# Substitutions in a nanobody designed against a PIN domain nuclease

## The starting design and its footprint

The starting design is a 120-residue nanobody (VHH) directed at a PIN domain nuclease, a toxin-antitoxin component from Prosthecobacter debontii. All structures and binding outcomes described here are computed rather than measured.

Target sequence: MNLLLDTQIFIWADQDKGKLSAAVQSAMEDRSNLLFISTASICEMQIKVQLGKLSIRKPLADLIEEYVSRDVLRVVPVYPEHTYALQQLPPLHRDPFDRLIVATALVEHSTILSVDEFVKQYAVPVIG

Starting nanobody sequence: QVQLQESGGGLVQAGGSLRLSCAASGSIFEILLMGWYRQAPGKQRELVAAINSRGATYYANSVKGRFTISRDNAANTVYLQMNSLKPEDTAVYYCNVLILNPRRIVRTYWGQGTQVTVSS

Predicted structure:
Amino acid sequence: MNLLLDTQIFIWADQDKGKLSAAVQSAMEDRSNLLFISTASICEMQIKVQLGKLSIRKPLADLIEEYVSRDVLRVVPVYPEHTYALQQLPPLHRDPFDRLIVATALVEHSTILSVDEFVKQYAVPVIG
Amino acid sequence: QVQLQESGGGLVQAGGSLRLSCAASGSIFEILLMGWYRQAPGKQRELVAAINSRGATYYANSVKGRFTISRDNAANTVYLQMNSLKPEDTAVYYCNVLILNPRRIVRTYWGQGTQVTVSS
């Protein structure tokens, strides 16, 4: 499976694995699965770090490169097709980053790793 | 380029059932999402149910447990089984599809709408 981590799942996977559910941990540890993070999540984290609302263990670029260079995680850029797919998502919540993650999963046929109850309501597969 | 043909609407008494269908034809590469919207007079169009290519579903809270969305991928057709219908379900129901083409352009298409009327 192609697994798209939401922002919170990535943060917990890096800083507090005890908060990950057994289902999420099993999905991430399964060798047949590929793990992805969207540049929407990377953008969200960068903004929150600058606002003082998120603390990370090293500069974000170095943190992402650490996972990418070890082939643990792959980055999915937000392309125009992901933004156009937003047009048919219901207005369940206002978070543009979550909506872009859902739209990305729809276009790329990914399963989202998330605990967010609004993300689970969209027509995309979720493990959380 | 893409045509949607809706059917199955009509008049039904409260507590009754209807099944809507919508078949997509034309220049179709990949259907990402199929769904049903409804619009009652004087109200905004609302998403009722949607289903993606892998079978993941969304339902509006007002229809959960009463409506079931399904799709036949071979026929490019989406269905809405509407059970335990209420007068509040009276609306024009619109099929909607979200399509990715080979150039990775995403477009949405709408049906003409089918009237569902639930009498008390």

Residues are numbered sequentially along each chain, without an antibody numbering scheme. The nanobody's CDR3 lies along a helical face of the target that includes Glu81, Ala85 and Gln88. CDR1 meets target Leu106, Val107 and His109, while CDR2 reaches from His109 to the loop residues Pro90, Leu92 and Ala123 to Pro125. From the framework, Tyr37 hydrogen-bonds to target Gln88 and Leu47 rests on target Pro90.

Each design is made from, and compared with, the baseline, meaning the best design up to that point. Substitutions always refer to the binder.

## CDR3 and the helical face

T108K replaces a CDR3 threonine that lies against target Gln87 and Gln88 and hydrogen-bonds to the latter. The T108K variant is predicted to be a much weaker binder than the baseline and is not kept. No reliable bound arrangement emerges, so the new contacts are unknown. A long, charged lysine may fit poorly where a short, neutral side chain sat.

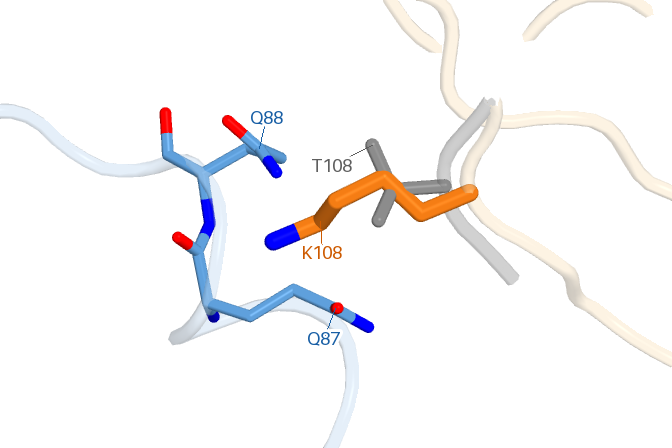
T108K is overlaid on the baseline pose near target Gln87 and Gln88, with the old side chain in gray, the new one in orange and target residues in blue. Here and below, any dashes link polar atoms that lie close in one sampled model; only those that persist from model to model count as bonds in the text.

P102A/V106P alters CDR3 at Pro102, which has no consistent target contact, and Val106, which touches target Glu81. The pair is predicted to hinder binding severely and is dropped. The model cannot place this variant with confidence. Removing one proline and adding another could reshape the loop, but the two effects cannot be separated.

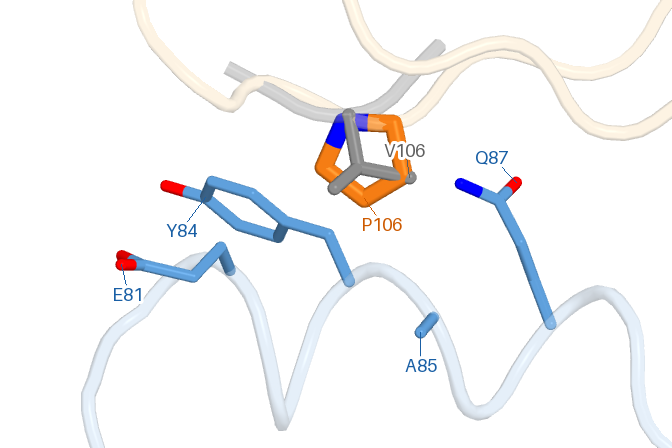
V106P is shown with target Glu81, Tyr84, Ala85 and Gln87.

R104M replaces the CDR3 arginine that lies against target Glu81 and forms salt bridges with Glu81 and Glu108. The predicted verdict is a greatly impaired binder, and the baseline stands. Its position on the target is also uncertain. Methionine is long but uncharged, which suggests that this acidic patch needs a positive partner.

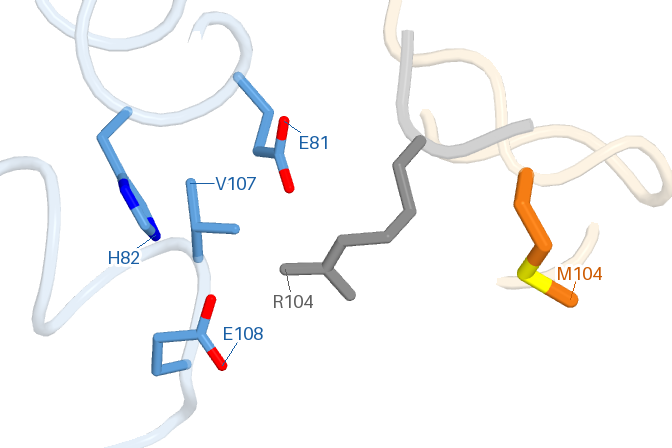
R104M is overlaid on the baseline pose near target Glu81, His82, Val107 and Glu108.

## CDR1, CDR2 and the target loops

E30D shortens a CDR1 glutamate that hydrogen-bonds to target His109. This variant is predicted to be a much stronger binder and becomes the baseline. Asp30 makes the same hydrogen bond, so the contacts alone do not explain the gain. One possibility is that the shorter side chain gives up less flexibility when it binds.

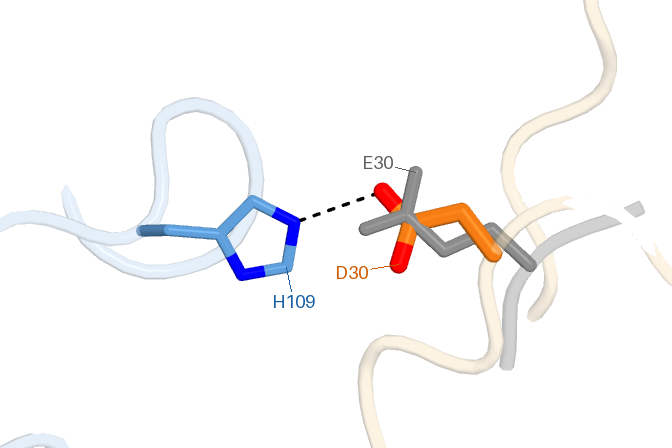
E30D is shown with target His109.

Y58N/L98M changes Tyr58 in CDR2, which covers target Pro90, Leu92 and Ala123, and Leu98 in CDR3, which touches target Ala85 and Gln88. Together they are expected to hinder binding severely, and neither is kept. Asn58 hydrogen-bonds to the backbone of target Gln121 and touches Tyr122 and Ala123, but leaves Pro90 and Leu92. Met98 adds contact with target Leu106, while binder Asn96 loses a hydrogen bond to Gln88. Losing the aromatic ring from a nonpolar patch is a plausible cause, although this design cannot establish it.

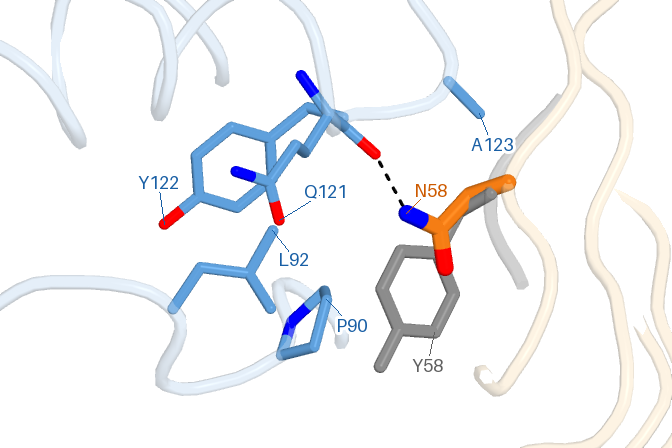
Y58N is shown with target Pro90, Leu92, Gln121, Tyr122 and Ala123.

R54Q replaces a CDR2 arginine that, in the baseline, hydrogen-bonds to target Thr111 and the His109 backbone and rests on Pro125. The computed verdict is an improved binder, and R54Q is carried forward. Gln54 gives up Thr111, retains the backbone bond and the Pro125 contact, and also lies against His109. A shorter, neutral amide may fit this site more closely, with no charge to strip of water.

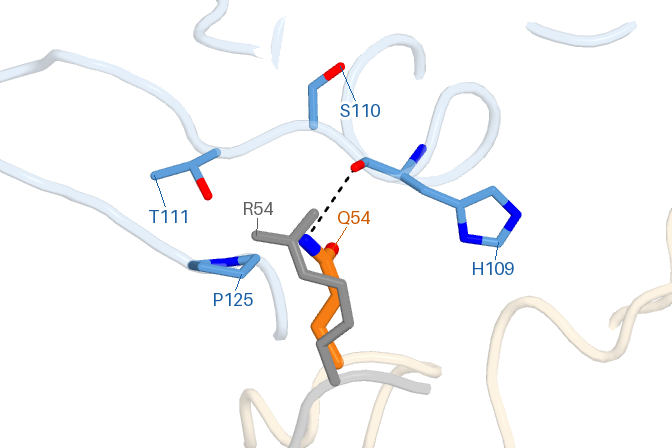
R54Q is shown with target His109, Ser110, Thr111 and Pro125.

## The Glu81 helix and the CDR2 contact surface

N101T/V106L changes CDR3 at Asn101, which has no persistent target contact, and Val106, which touches target Glu81. The variant is predicted to be a stronger binder, and both substitutions join the baseline. Thr101 likewise makes no steady contact, whereas binder Leu106 extends across target Glu81, Tyr84 and Ala85. Binder Leu32 gains contact with target His109. Meanwhile, the binder's Tyr37 loses its hydrogen bond to Gln88, Leu98 leaves Ala85, and Thr108 leaves Gln87. Better coverage of the helix may outweigh these losses, but an effect of Thr101 on the loop cannot be excluded.

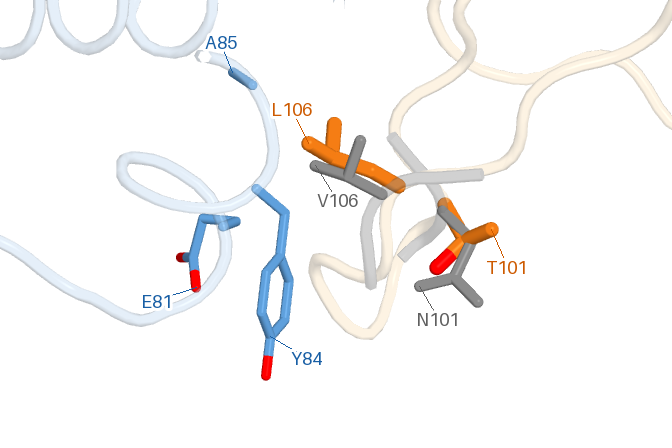
V106L and N101T are shown with target Glu81, Tyr84 and Ala85.

A56L enlarges a CDR2 alanine that sits against target Ala123, Val124 and Pro125. The substitution is predicted to hinder binding severely and is not kept. Leu56 touches the same residues and binder Tyr37 regains its bond to Gln88, but binder Gln54 loses its hold on His109 and Pro125, including the backbone hydrogen bond. The extra bulk probably pushes the neighbouring part of CDR2 off the target.

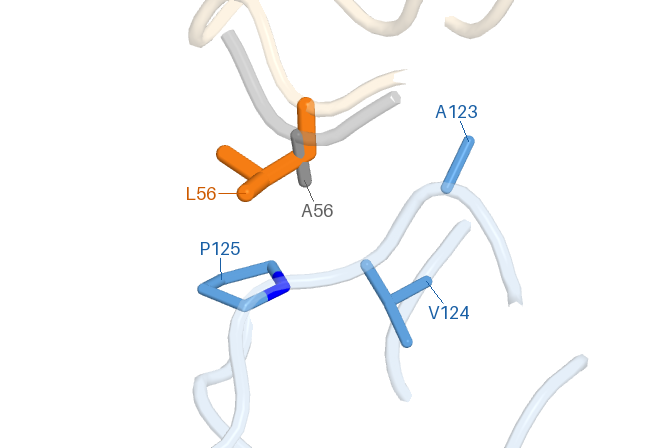
A56L is shown with target Ala123, Val124 and Pro125.

S53K replaces a CDR2 serine that hydrogen-bonds to target His109. The predicted verdict is an equivalent binder, so the baseline is unchanged. Lys53 lies against His109 without the hydrogen bond, and binder Leu32 loses contact with that histidine. Either the new contact compensates or the lost ones contribute little.

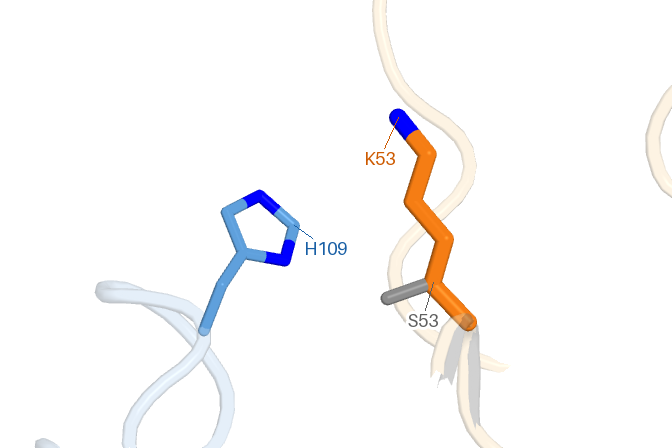
S53K is shown with target His109.

L106F puts an aromatic ring in place of the CDR3 leucine that covers target Glu81, Tyr84 and Ala85. This variant is predicted to be a much weaker binder and is set aside. Phe106 retains those contacts and reaches target Val107. In CDR1, however, Leu32 loses target Val107 and His109, and Leu33 loses target Leu106. The ring appears too large for the site, gaining local contact by displacing CDR1.

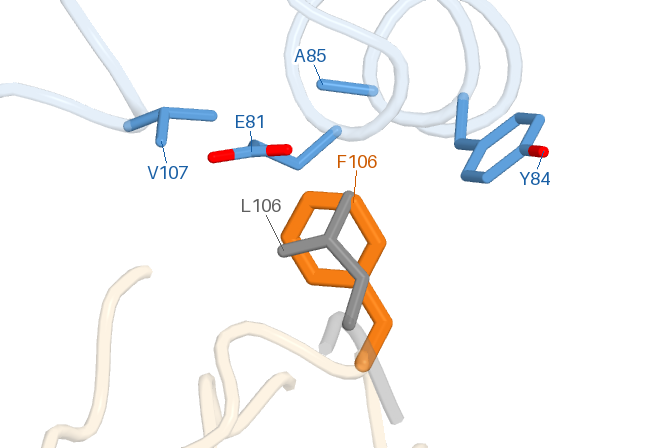
L106F is shown with target Glu81, Tyr84, Ala85 and Val107.

## The surface from Gln88 to His109

L98M, now made alone, replaces a CDR3 leucine whose only contact in this baseline is target Gln88. It is predicted to be binding-neutral and is not adopted. Met98 touches target Ala85, Gln88 and Leu106, and binder Tyr37 recovers its hydrogen bond to Gln88, without evident benefit. This tolerance points to Y58N as the likelier liability in Y58N/L98M, although the baseline has changed in between.

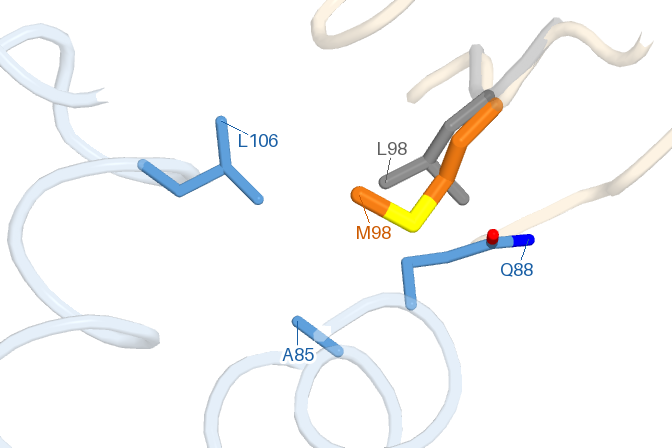
L98M is shown with target Ala85, Gln88 and Leu106.

L32Q/T57L changes Leu32 in CDR1, which rests on target Val107 and His109, and Thr57 in CDR2, which only grazes target Gln121, Tyr122 and Ala123. The computed verdict is an impaired binder, and the pair is dropped. Gln32 touches target Leu106 and hydrogen-bonds to His109 and the Val107 backbone, while Leu57 remains peripheral. The new bonds may not repay the loss of nonpolar contact and the cost of burying an amide, though T57L could also contribute.

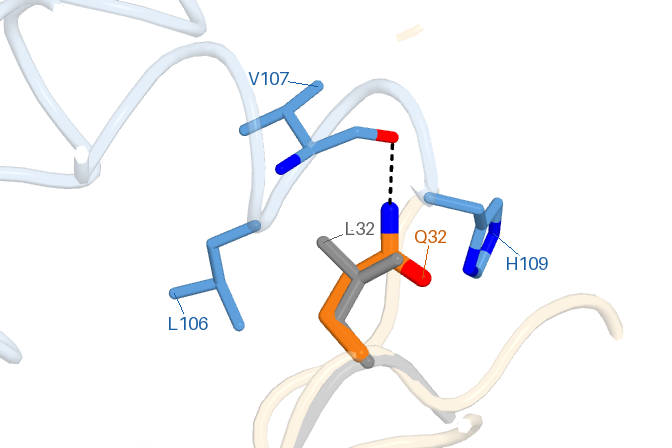
L32Q is shown with target Leu106, Val107 and His109.

L32G removes the same CDR1 side chain from target Val107 and His109. The variant is predicted to be a much weaker binder, and Leu32 stays. Gly32 makes only glancing contact with target Leu106 and His109. Glycine probably leaves a gap and may loosen the loop, which, like the glutamine result, is consistent with a need for nonpolar bulk here.

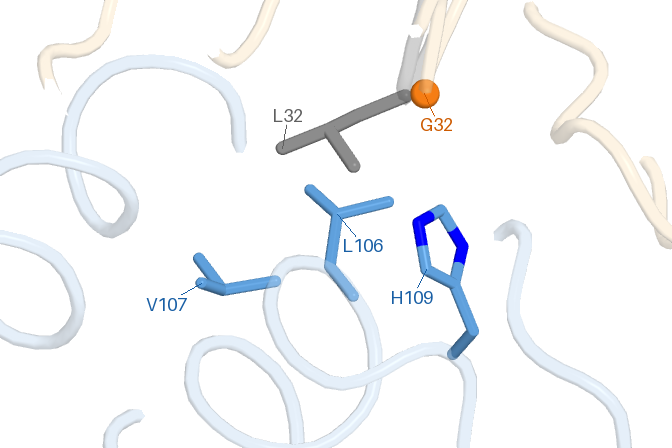
L32G is shown with target Leu106, Val107 and His109.

S53G removes the CDR2 hydroxyl that hydrogen-bonds to target His109. The change is expected to be binding-neutral and is not carried forward. Gly53 has no lasting target contact, and binder Leu32 again leaves His109. Since lysine and glycine both give up these interactions without a predicted penalty, neither interaction seems essential.

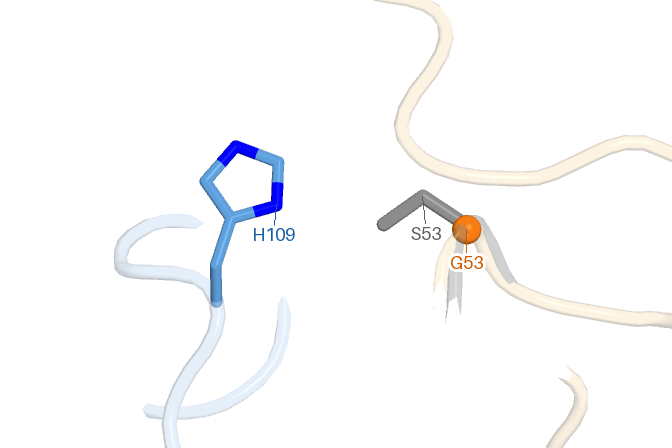
S53G is shown with target His109.

L100M replaces a CDR3 leucine that lies against target Val107. The predicted verdict is an equivalent binder, and the baseline is retained. Met100 only brushes Val107, suggesting that close contact from this position adds little.

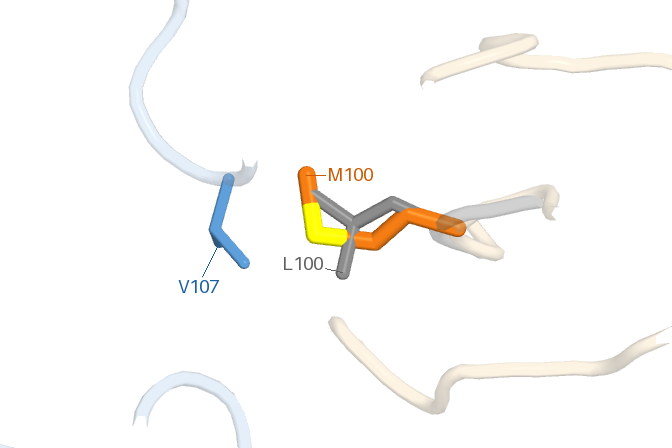
L100M is shown with target Val107.

L98F introduces a ring at the CDR3 leucine that touches target Gln88. The variant is predicted to bind about as well as the baseline and is not adopted. Phe98 contacts target Ala85, Gln88 and Leu106. Binder Thr108 gains a hydrogen bond to Gln88, while binder Leu32 loses His109. As with methionine, the site seems to have room for a different nonpolar side chain without rewarding the added contact.

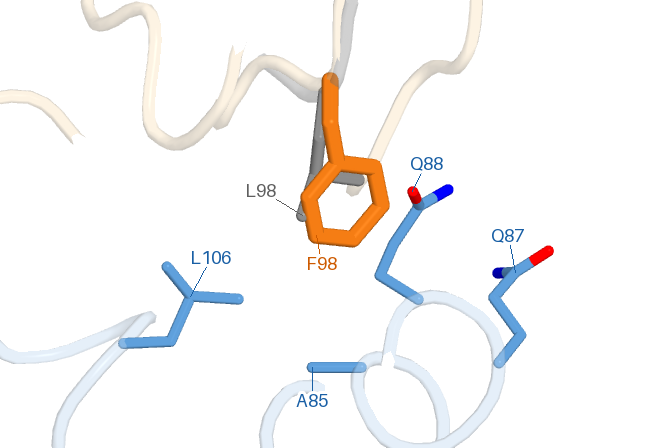
L98F is shown with target Ala85, Gln87, Gln88 and Leu106.

## The resulting interface

The best design overall is E30D/R54Q/N101T/V106L. It is predicted to bind much more strongly than the starting design, and its interface is modelled with confidence.

Final nanobody sequence: QVQLQESGGGLVQAGGSLRLSCAASGSIFDILLMGWYRQAPGKQRELVAAINSQGATYYANSVKGRFTISRDNAANTVYLQMNSLKPEDTAVYYCNVLILTPRRILRTYWGQGTQVTVSS

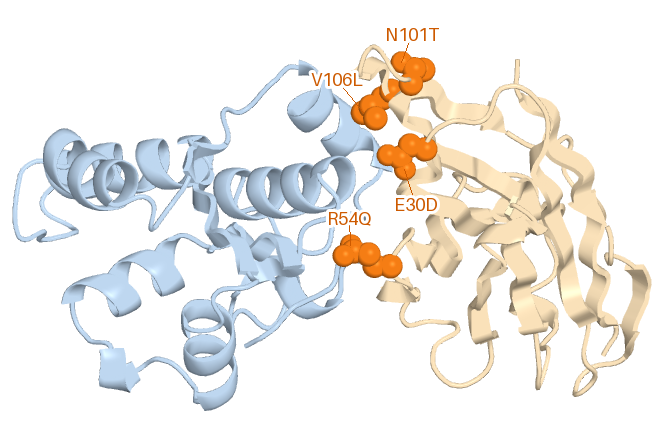
The whole final complex is shown with the target in pale blue, the binder in pale orange and the side chains that differ from the start as orange spheres.

On the target's helical face, the predictions favor a positive charge at binder position 104, where arginine pairs with target Glu81 and Glu108. They also favor a medium-sized aliphatic side chain at binder position 106, covering target Glu81, Tyr84 and Ala85, although leucine's advantage over valine is seen only together with Thr101.

Around target Val107 and His109, they favor the binder's short acidic Asp30, nonpolar Leu32 and neutral, hydrogen-bonding Gln54. Binder position 56 is best kept small against target Ala123 to Pro125, and Tyr58 is probably needed over target Pro90 and Leu92. Binder Leu33, Leu47 and Asn52 also contact the target but are untested, while positions 53, 98 and 100 tolerate the substitutions tried.

The predictions argue against removing the charge at binder position 104, placing lysine at 108 or glycine at 32, and combining Ala102 with Pro106. They also disfavor extra bulk such as Leu56 or Phe106, which appears to displace neighbouring binder residues from the target.